Target, an S1 motif domain-containing protein: MAREEIKGTGVDGNYWKPNQEGQEIEGKIIEFISGDYGEQMTIKTPDGNMIDLPAHSDLQDKQRFLKEGDYIYVTLEKLIPNSNPKYNDKKVYKVEREVEEQEKLDD

Starting design, a 74-residue minibinder: GPIIRVPAAALADYIDDPGKPVYEVELDDAIELLLQDPNTAAENQFAHLAKTETDPEQKALFERVVREVRRRRQ

This is the structural model for those sequences.
Amino acid sequence: MAREEIKGTGVDGNYWKPNQEGQEIEGKIIEFISGDYGEQMTIKTPDGNMIDLPAHSDLQDKQRFLKEGDYIYVTLEKLIPNSNPKYNDKKVYKVEREVEEQEKLDD
Amino acid sequence: GPIIRVPAAALADYIDDPGKPVYEVELDDAIELLLQDPNTAAENQFAHLAKTETDPEQKALFERVVREVRRRRQ
């Protein structure tokens, strides 16, 4: 399986903060954490950085199907408009996991 | 209008991480945010906060938000 390098990631320090549709991050899931902001994933990116993913409900719904060690690609797929400018638009993500070719055929 | 002190986790979709652990939100803003959300996860978190909050003023505000959102969604 081949993937293109991530471009324009939205990384801010140790946290991924995408704000444009199409921004993507990839890496290996190192741990699932619970913090003041809710459930999050920490991934190790190809350049070796440990990056926390957002505690957004769309990601939280999808991470239930993932496990430590999975290699994932997370894309900000859609911003759902919010009429109140004090608050962010709601973020919807596409999440892809690398699978071995044999596992793919067995589905 | 009235100000509700909302844990960041209950509004995570609408605020960036990292930030404050608690946000001051106008009551009407909280109602509008929950009504426009196609998902009820945040409403359920407000319902939980209404049950567990010990400050009676804040508890009443969480209860008002949940009651009004549910009323408007009927």
């Amino acid at each position: 399986m081949a993937r293109e390098e991530i471009k324009g990631t939205g990384v801010d320090g140790n946290y991924w903060k995408p704000n444009q549709e199409g921004q993507e991050i990839e890496g290996k899931i190192i741990e699932f954490i619970s913090g003041d902001y809710g459930e999050q994933m920490t991934i190790k990116t190809p350049d070796g950085n440990m990056i926390d993913l957002p505690a957004h409900s769309d990601l939280q719904d999808k991470q239930r199907f993932l496990k430590e060690g999975d290699y994932i690609y997370v894309t900000l797929e859609k911003l759902i408009p919010n009429s109140n400018p004090k608050y962010n638009d709601k973020k919807v993500y596409k999440v892809e996991r690398e699978v071995e070719e044999q596992e793919k055929l067995d589905d | 209008g009235p100000i509700i002190r909302v844990p960041a986790a209950a509004l995570a979709d609408y605020i960036d991480d990292p930030g404050k652990p608690v946000y001051e939100v106008e009551l009407d803003d909280a109602i509008e945010l929950l009504l426009q959300d196609p998902n009820t996860a945040a409403e359920n978190q407000f319902a939980h906060l209404a049950k567990t909050e010990t400050d009676p003023e804040q508890k009443a505000l969480f209860e008002r938000v949940v009651r009004e959102v549910r009323r408007r969604r009927q």

The site spans three stretches of the target: a loop around Y37, a partly helical segment from A55 to D61, and a long loop running between the strand residues I80 and K90. The binder meets it mainly through its first two helices and the loops that follow them. Every structure and outcome here is computed, and none is measured. Each trial modifies the baseline, the best design so far, and is compared with it.

Trial 1, A41Y, is predicted to be helpful. The alanine, in binder helix 3, has no stable contact with the target, whereas the tyrosine rests against target S57 and hydrogen bonds to Q60. A long aromatic side chain with a polar tip plausibly spans a gap that a methyl group cannot. A41Y is carried into the baseline.

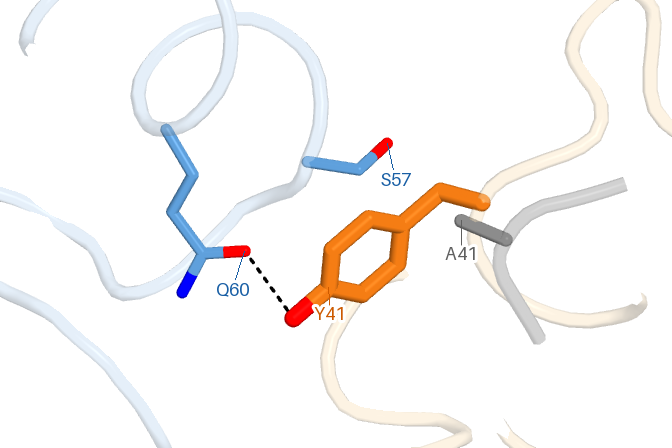
A41Y beside target S57 and Q60, with the old side chain gray, the new one orange and target residues blue. In every panel, a dashed line is a polar contact in that particular model; the text goes by what most predictions agree on, which may be fewer bonds.

Trial 2, D13S, ranks lower. In binder helix 1, D13 hydrogen bonds to the backbone and side chain of target S57 and forms a salt bridge with K90. Serine keeps both hydrogen bonds and touches target H56, but has no charge to offer the lysine. The missing salt bridge is a likely cause, and new polar contacts elsewhere do not compensate.

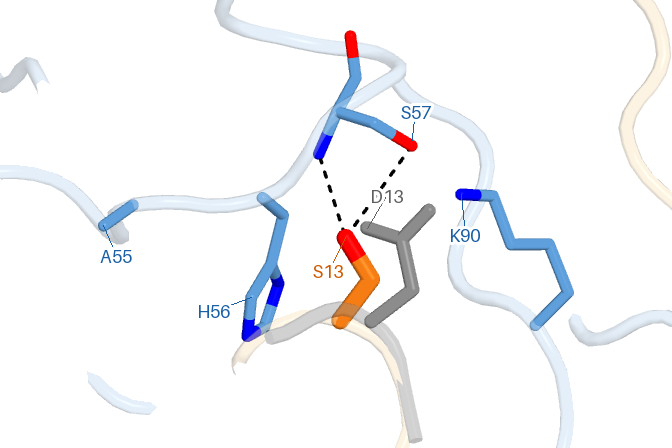
D13S with target A55, H56, S57 and K90.

In trial 3, D29K, predicted binding is greatly reduced. D29, in binder helix 2, hydrogen bonds to target N84 and Y87, lies against the Y87 ring and pairs with the charge of K86. The model cannot place the lysine variant reliably, so its contacts are unknown. Repulsion from target K86 is a reasonable guess.

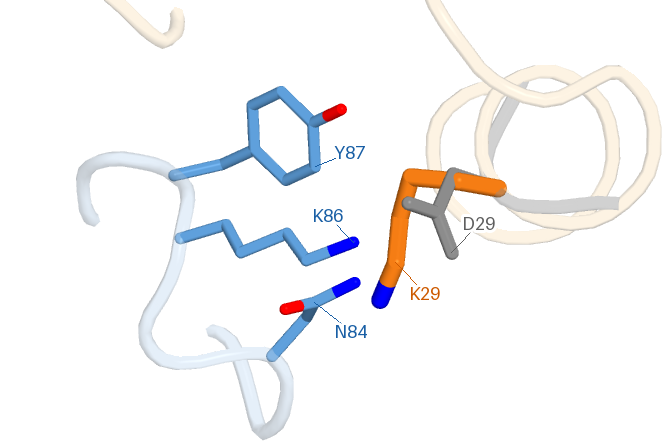
D29K laid onto the baseline pose, with target N84, K86 and Y87.

Trial 4, D29Q, is far inferior by the score. Glutamine still hydrogen bonds to target N84 and touches Y87, but loses the K86 salt bridge and the Y87 hydrogen bond. Binder Y41 also loses its bond to target Q60. Together with D29K, this suggests that the position favors a short, acidic side chain.

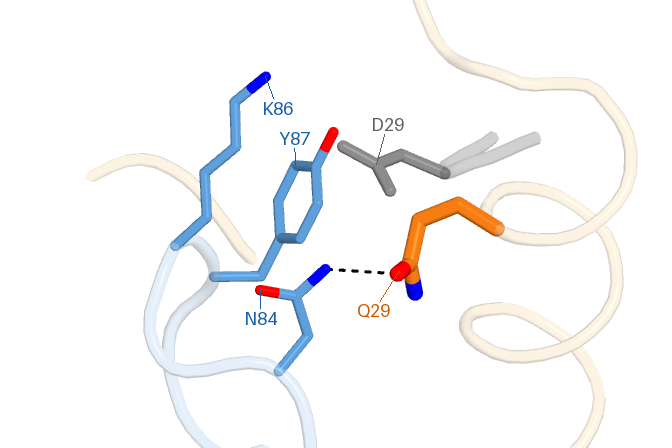
D29Q with target N84, K86 and Y87.

Trial 5, Q36R, is much less likely to bind, by the model. Q36, at the end of binder helix 2, only grazes target P81 and N82. Arginine gains a hydrogen bond to the P81 backbone, while binder P21 parts from target D36 and binder D29 loses its bond to target Y87. These small changes do not explain so large a drop, though added positive charge may be unwelcome near a stretch bearing target K86 and K90.

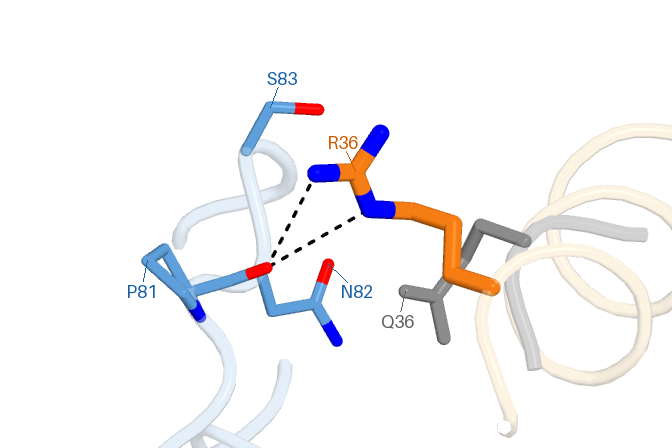
Q36R with target P81, N82 and S83.

Trial 6, Y41N, is predicted to be harmful. Asparagine scarcely reaches target S57 and loses the tyrosine's hydrogen bond to Q60. Contacts around binder residues 12 to 16 also rearrange. The amide appears too short to stand in for the ring and its hydroxyl.

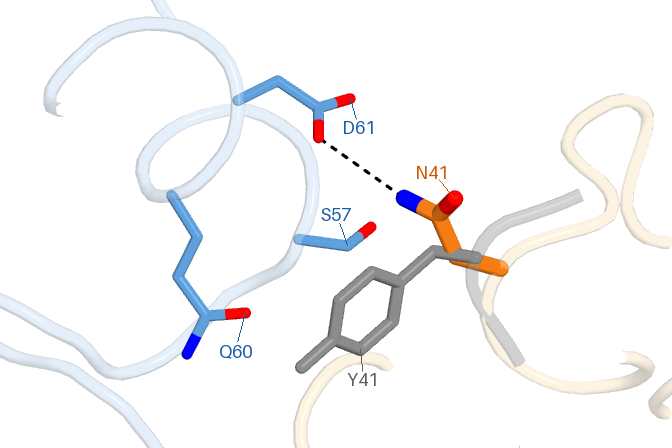
Y41N with target S57, Q60 and D61.

Trial 7, G19M, ranks lower. This glycine, in a binder loop, brushes target Y37, and methionine finds no lasting contact. Elsewhere, binder D13 settles against target K90 and the bond from binder D29 to target Y87 disappears. The contacts give no clear reason for the decline.

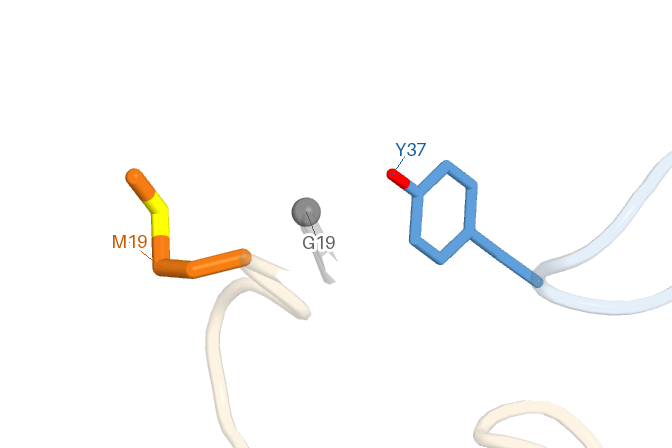
G19M with target Y37.

With Y41L, in trial 8, predicted binding is reduced. Leucine preserves the contact with target S57 but cannot hydrogen bond to Q60. Alanine, asparagine and leucine all rank below tyrosine, which suggests that this polar helical surface rewards reach and a hydrogen-bonding tip together.

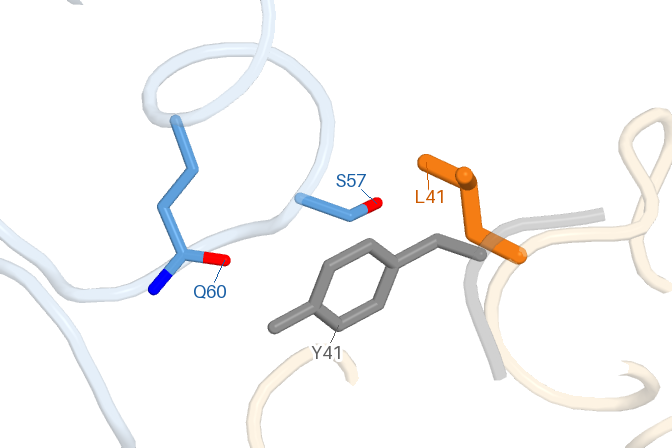
Y41L with target S57 and Q60.

Trial 9, P38N, is inferior by the score. The proline, in the loop after binder helix 2, sits against target I80 and K90, and asparagine holds neither contact. Target K90 also loses its salt bridge with binder D13 and its contact with binder Y14. Proline probably supplies both a nonpolar surface and a rigid loop that supports neighboring interactions.

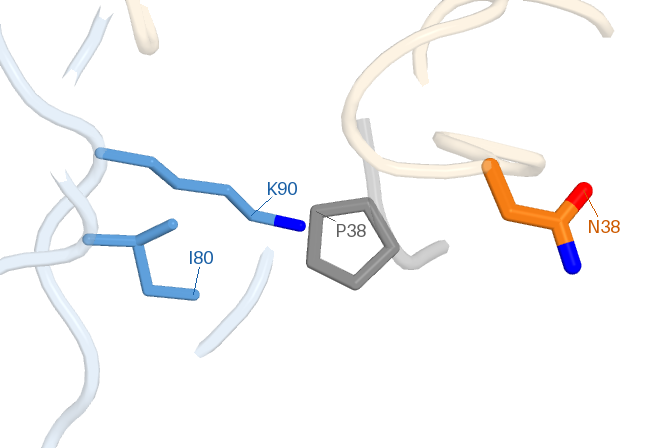
P38N with target I80 and K90.

Trial 10, A8F, is predicted to be harmless. In binder helix 1, alanine and phenylalanine both lie against target Y37. The larger ring finds no additional partner and brings no evident benefit, so the baseline keeps alanine.

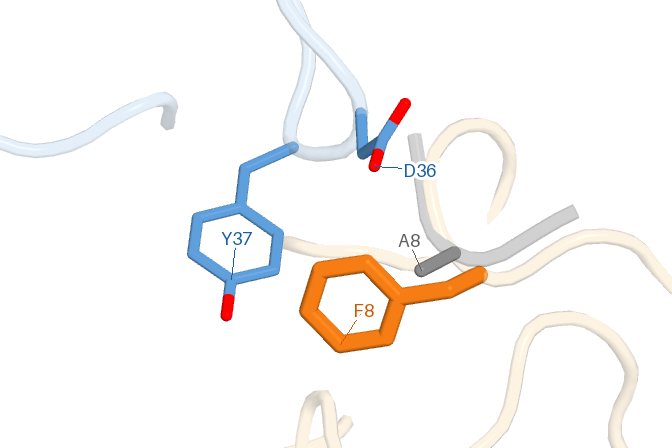
A8F with target D36 and Y37.

In trial 11, V25I, predicted binding is essentially unchanged. The extra carbon, in binder strand 2, turns a marginal contact with target Y87 into a steady one, and binder Y23 also meets that ring. Binder D29 meanwhile loses its hydrogen bond to the same residue. The changes may offset each other or simply matter little, and the mutation is not kept.

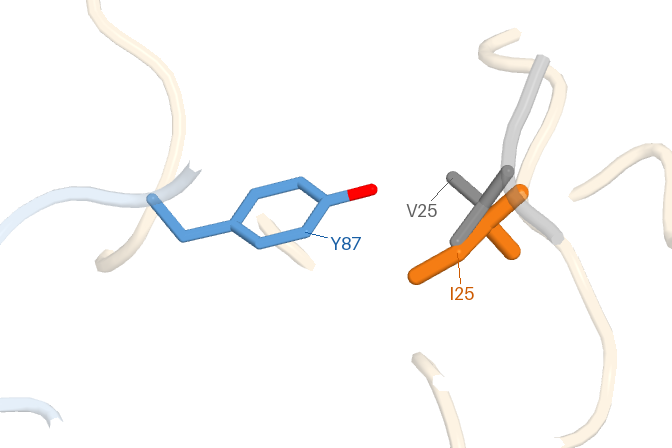
V25I with target Y87.

Trial 12, Y14D, ranks far lower. Y14, in binder helix 1, lies against target Y87 and K90, and its backbone hydrogen bonds to that of N88. Aspartate retains the backbone bond and gains a salt bridge with K90, but gives up the ring's contacts. Binder P38 also separates from target I80. A new charge pair seems a poor substitute for aromatic bulk here.

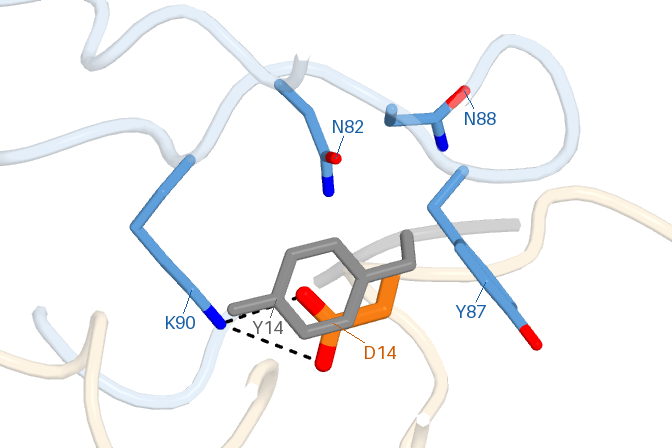
Y14D with target N82, Y87, N88 and K90.

Trial 13, G19R, is about as likely to bind as the baseline, by the model. Arginine loses the glycine's faint contact with target Y37 and makes no stable one of its own, although binder A12 and Y23 now engage that tyrosine. Since arginine is tolerated, size alone cannot explain the result for G19M. The baseline retains glycine.

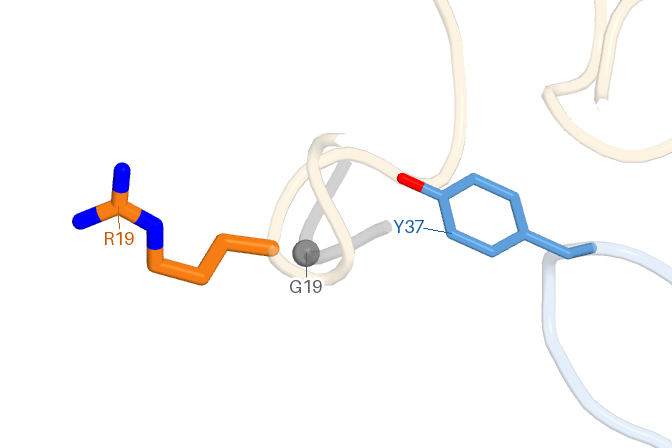
G19R with target Y37.

In trial 14, Q36M, predicted binding is improved. Where glutamine only skims target P81 and N82, methionine lies against I80 and N82. Its flexible, uncharged chain plausibly suits the nonpolar I80 better than glutamine or arginine does. Elsewhere, binder A12, D13 and N39 gain contacts with target Y37, H56 and D58, respectively. The losses include the salt bridge from binder D29 to target K86, so that pair may not be the whole reason D29 matters. Q36M joins A41Y in the baseline.

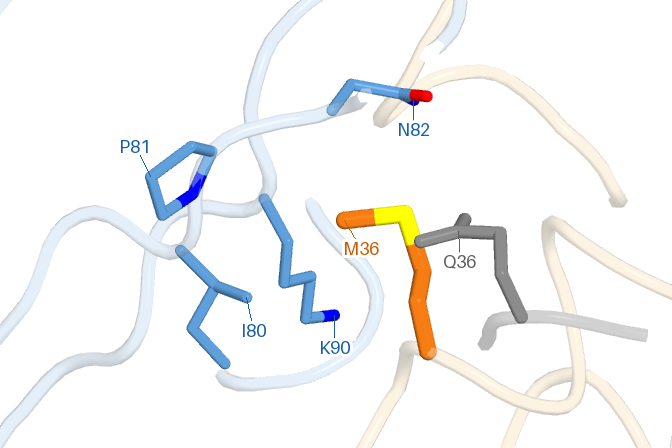
Q36M with target I80, P81, N82 and K90.

Trial 15, Y23D, is predicted to be very harmful. In the current baseline, Y23 of binder strand 2 hydrogen bonds to target Y37. Aspartate has no persistent contact, the binder shifts on the target, and binder N39 and Y41 lose interactions with target D61. The tyrosine may therefore help set the orientation of the whole binder.

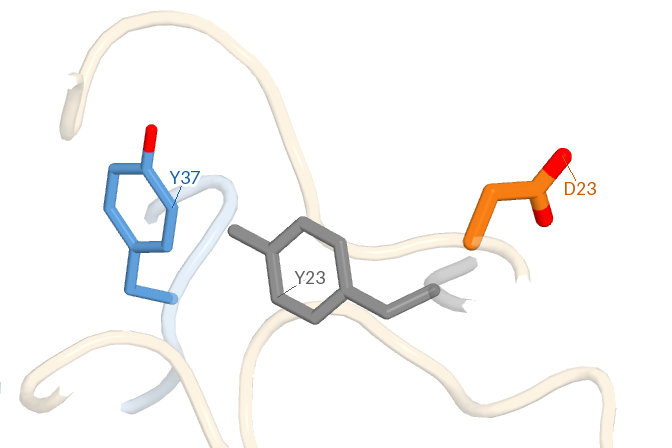
Y23D with target Y37.

Trial 16, D13Y, is far inferior by the score. Tyrosine leans on target H56 and K90 but forfeits both hydrogen bonds to S57 as well as the K90 salt bridge. Serine, which keeps those hydrogen bonds, costs less against its own baseline. This pattern suggests that both the charge and the hydrogen bonds of the aspartate contribute.

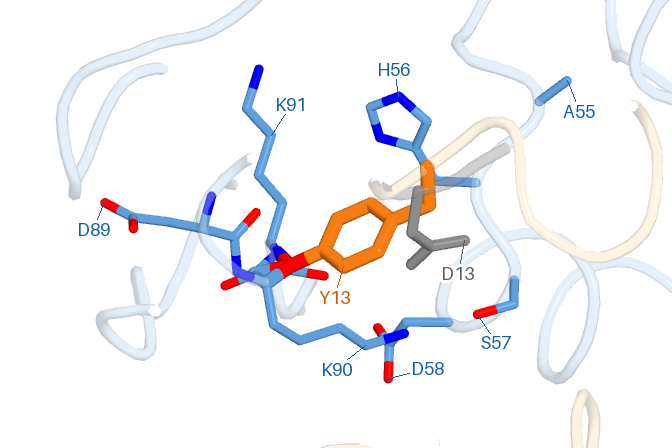
D13Y with target H56, S57, K90 and their neighbors.

Trial 17, I15A, leaves predicted binding about the same. The isoleucine, in the loop after binder helix 1, rests on target Y87, while alanine only brushes N88. Binder P38 regains contact with target K90, and binder N39 loses its bond to target D61. The isoleucine's contact appears dispensable, but the mutation offers no gain and is not kept.

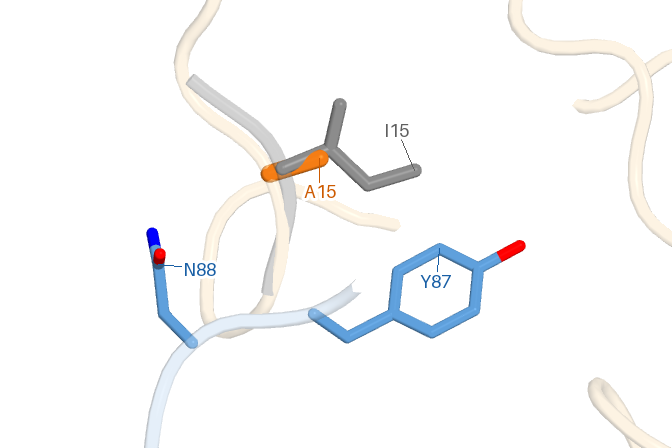
I15A with target Y87 and N88.

The best design overall is A41Y+Q36M. It ranks far higher than the starting design, and its interface is predicted with moderate confidence.

Final design: GPIIRVPAAALADYIDDPGKPVYEVELDDAIELLLMDPNTYAENQFAHLAKTETDPEQKALFERVVREVRRRRQ

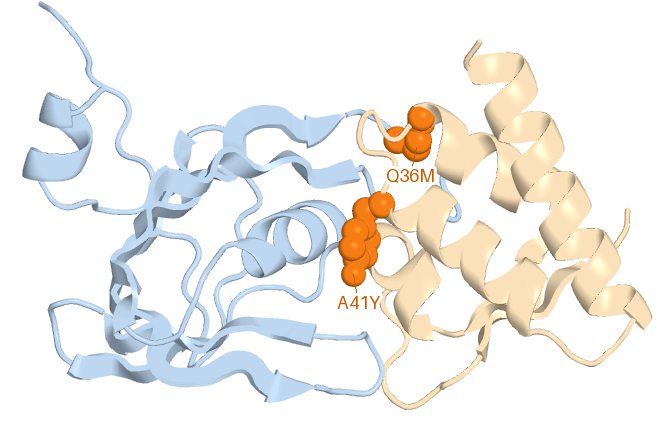
The final complex, with the target pale blue, the binder pale orange and the side chains of A41Y+Q36M as orange spheres.

The predictions favor a binder with short, acidic side chains at positions 13 and 29, the first linking target S57 to K90 and the second engaging target N84 and Y87. They favor tyrosine at binder position 14, against target Y87 and K90, and at position 23, within hydrogen-bonding reach of target Y37. A further tyrosine at binder position 41 covers target S57, Q60 and D61 in the final model. Around target I80, the preference is for nonpolar side chains, with a flexible methionine at binder position 36 and a rigid proline at 38.

The changes to avoid, by the model, are removing either aspartate, replacing those tyrosines with smaller residues, and placing arginine at binder position 36, asparagine at 38 or methionine at 19. A8F, I15A, G19R and V25I are tolerated without benefit. An added contact is not enough in itself: Q36R gains a hydrogen bond and Y14D a salt bridge, yet both rank far lower. Both predicted gains come from positions that start with little or no target contact and receive a larger or less polar, uncharged side chain that reaches the nearby surface.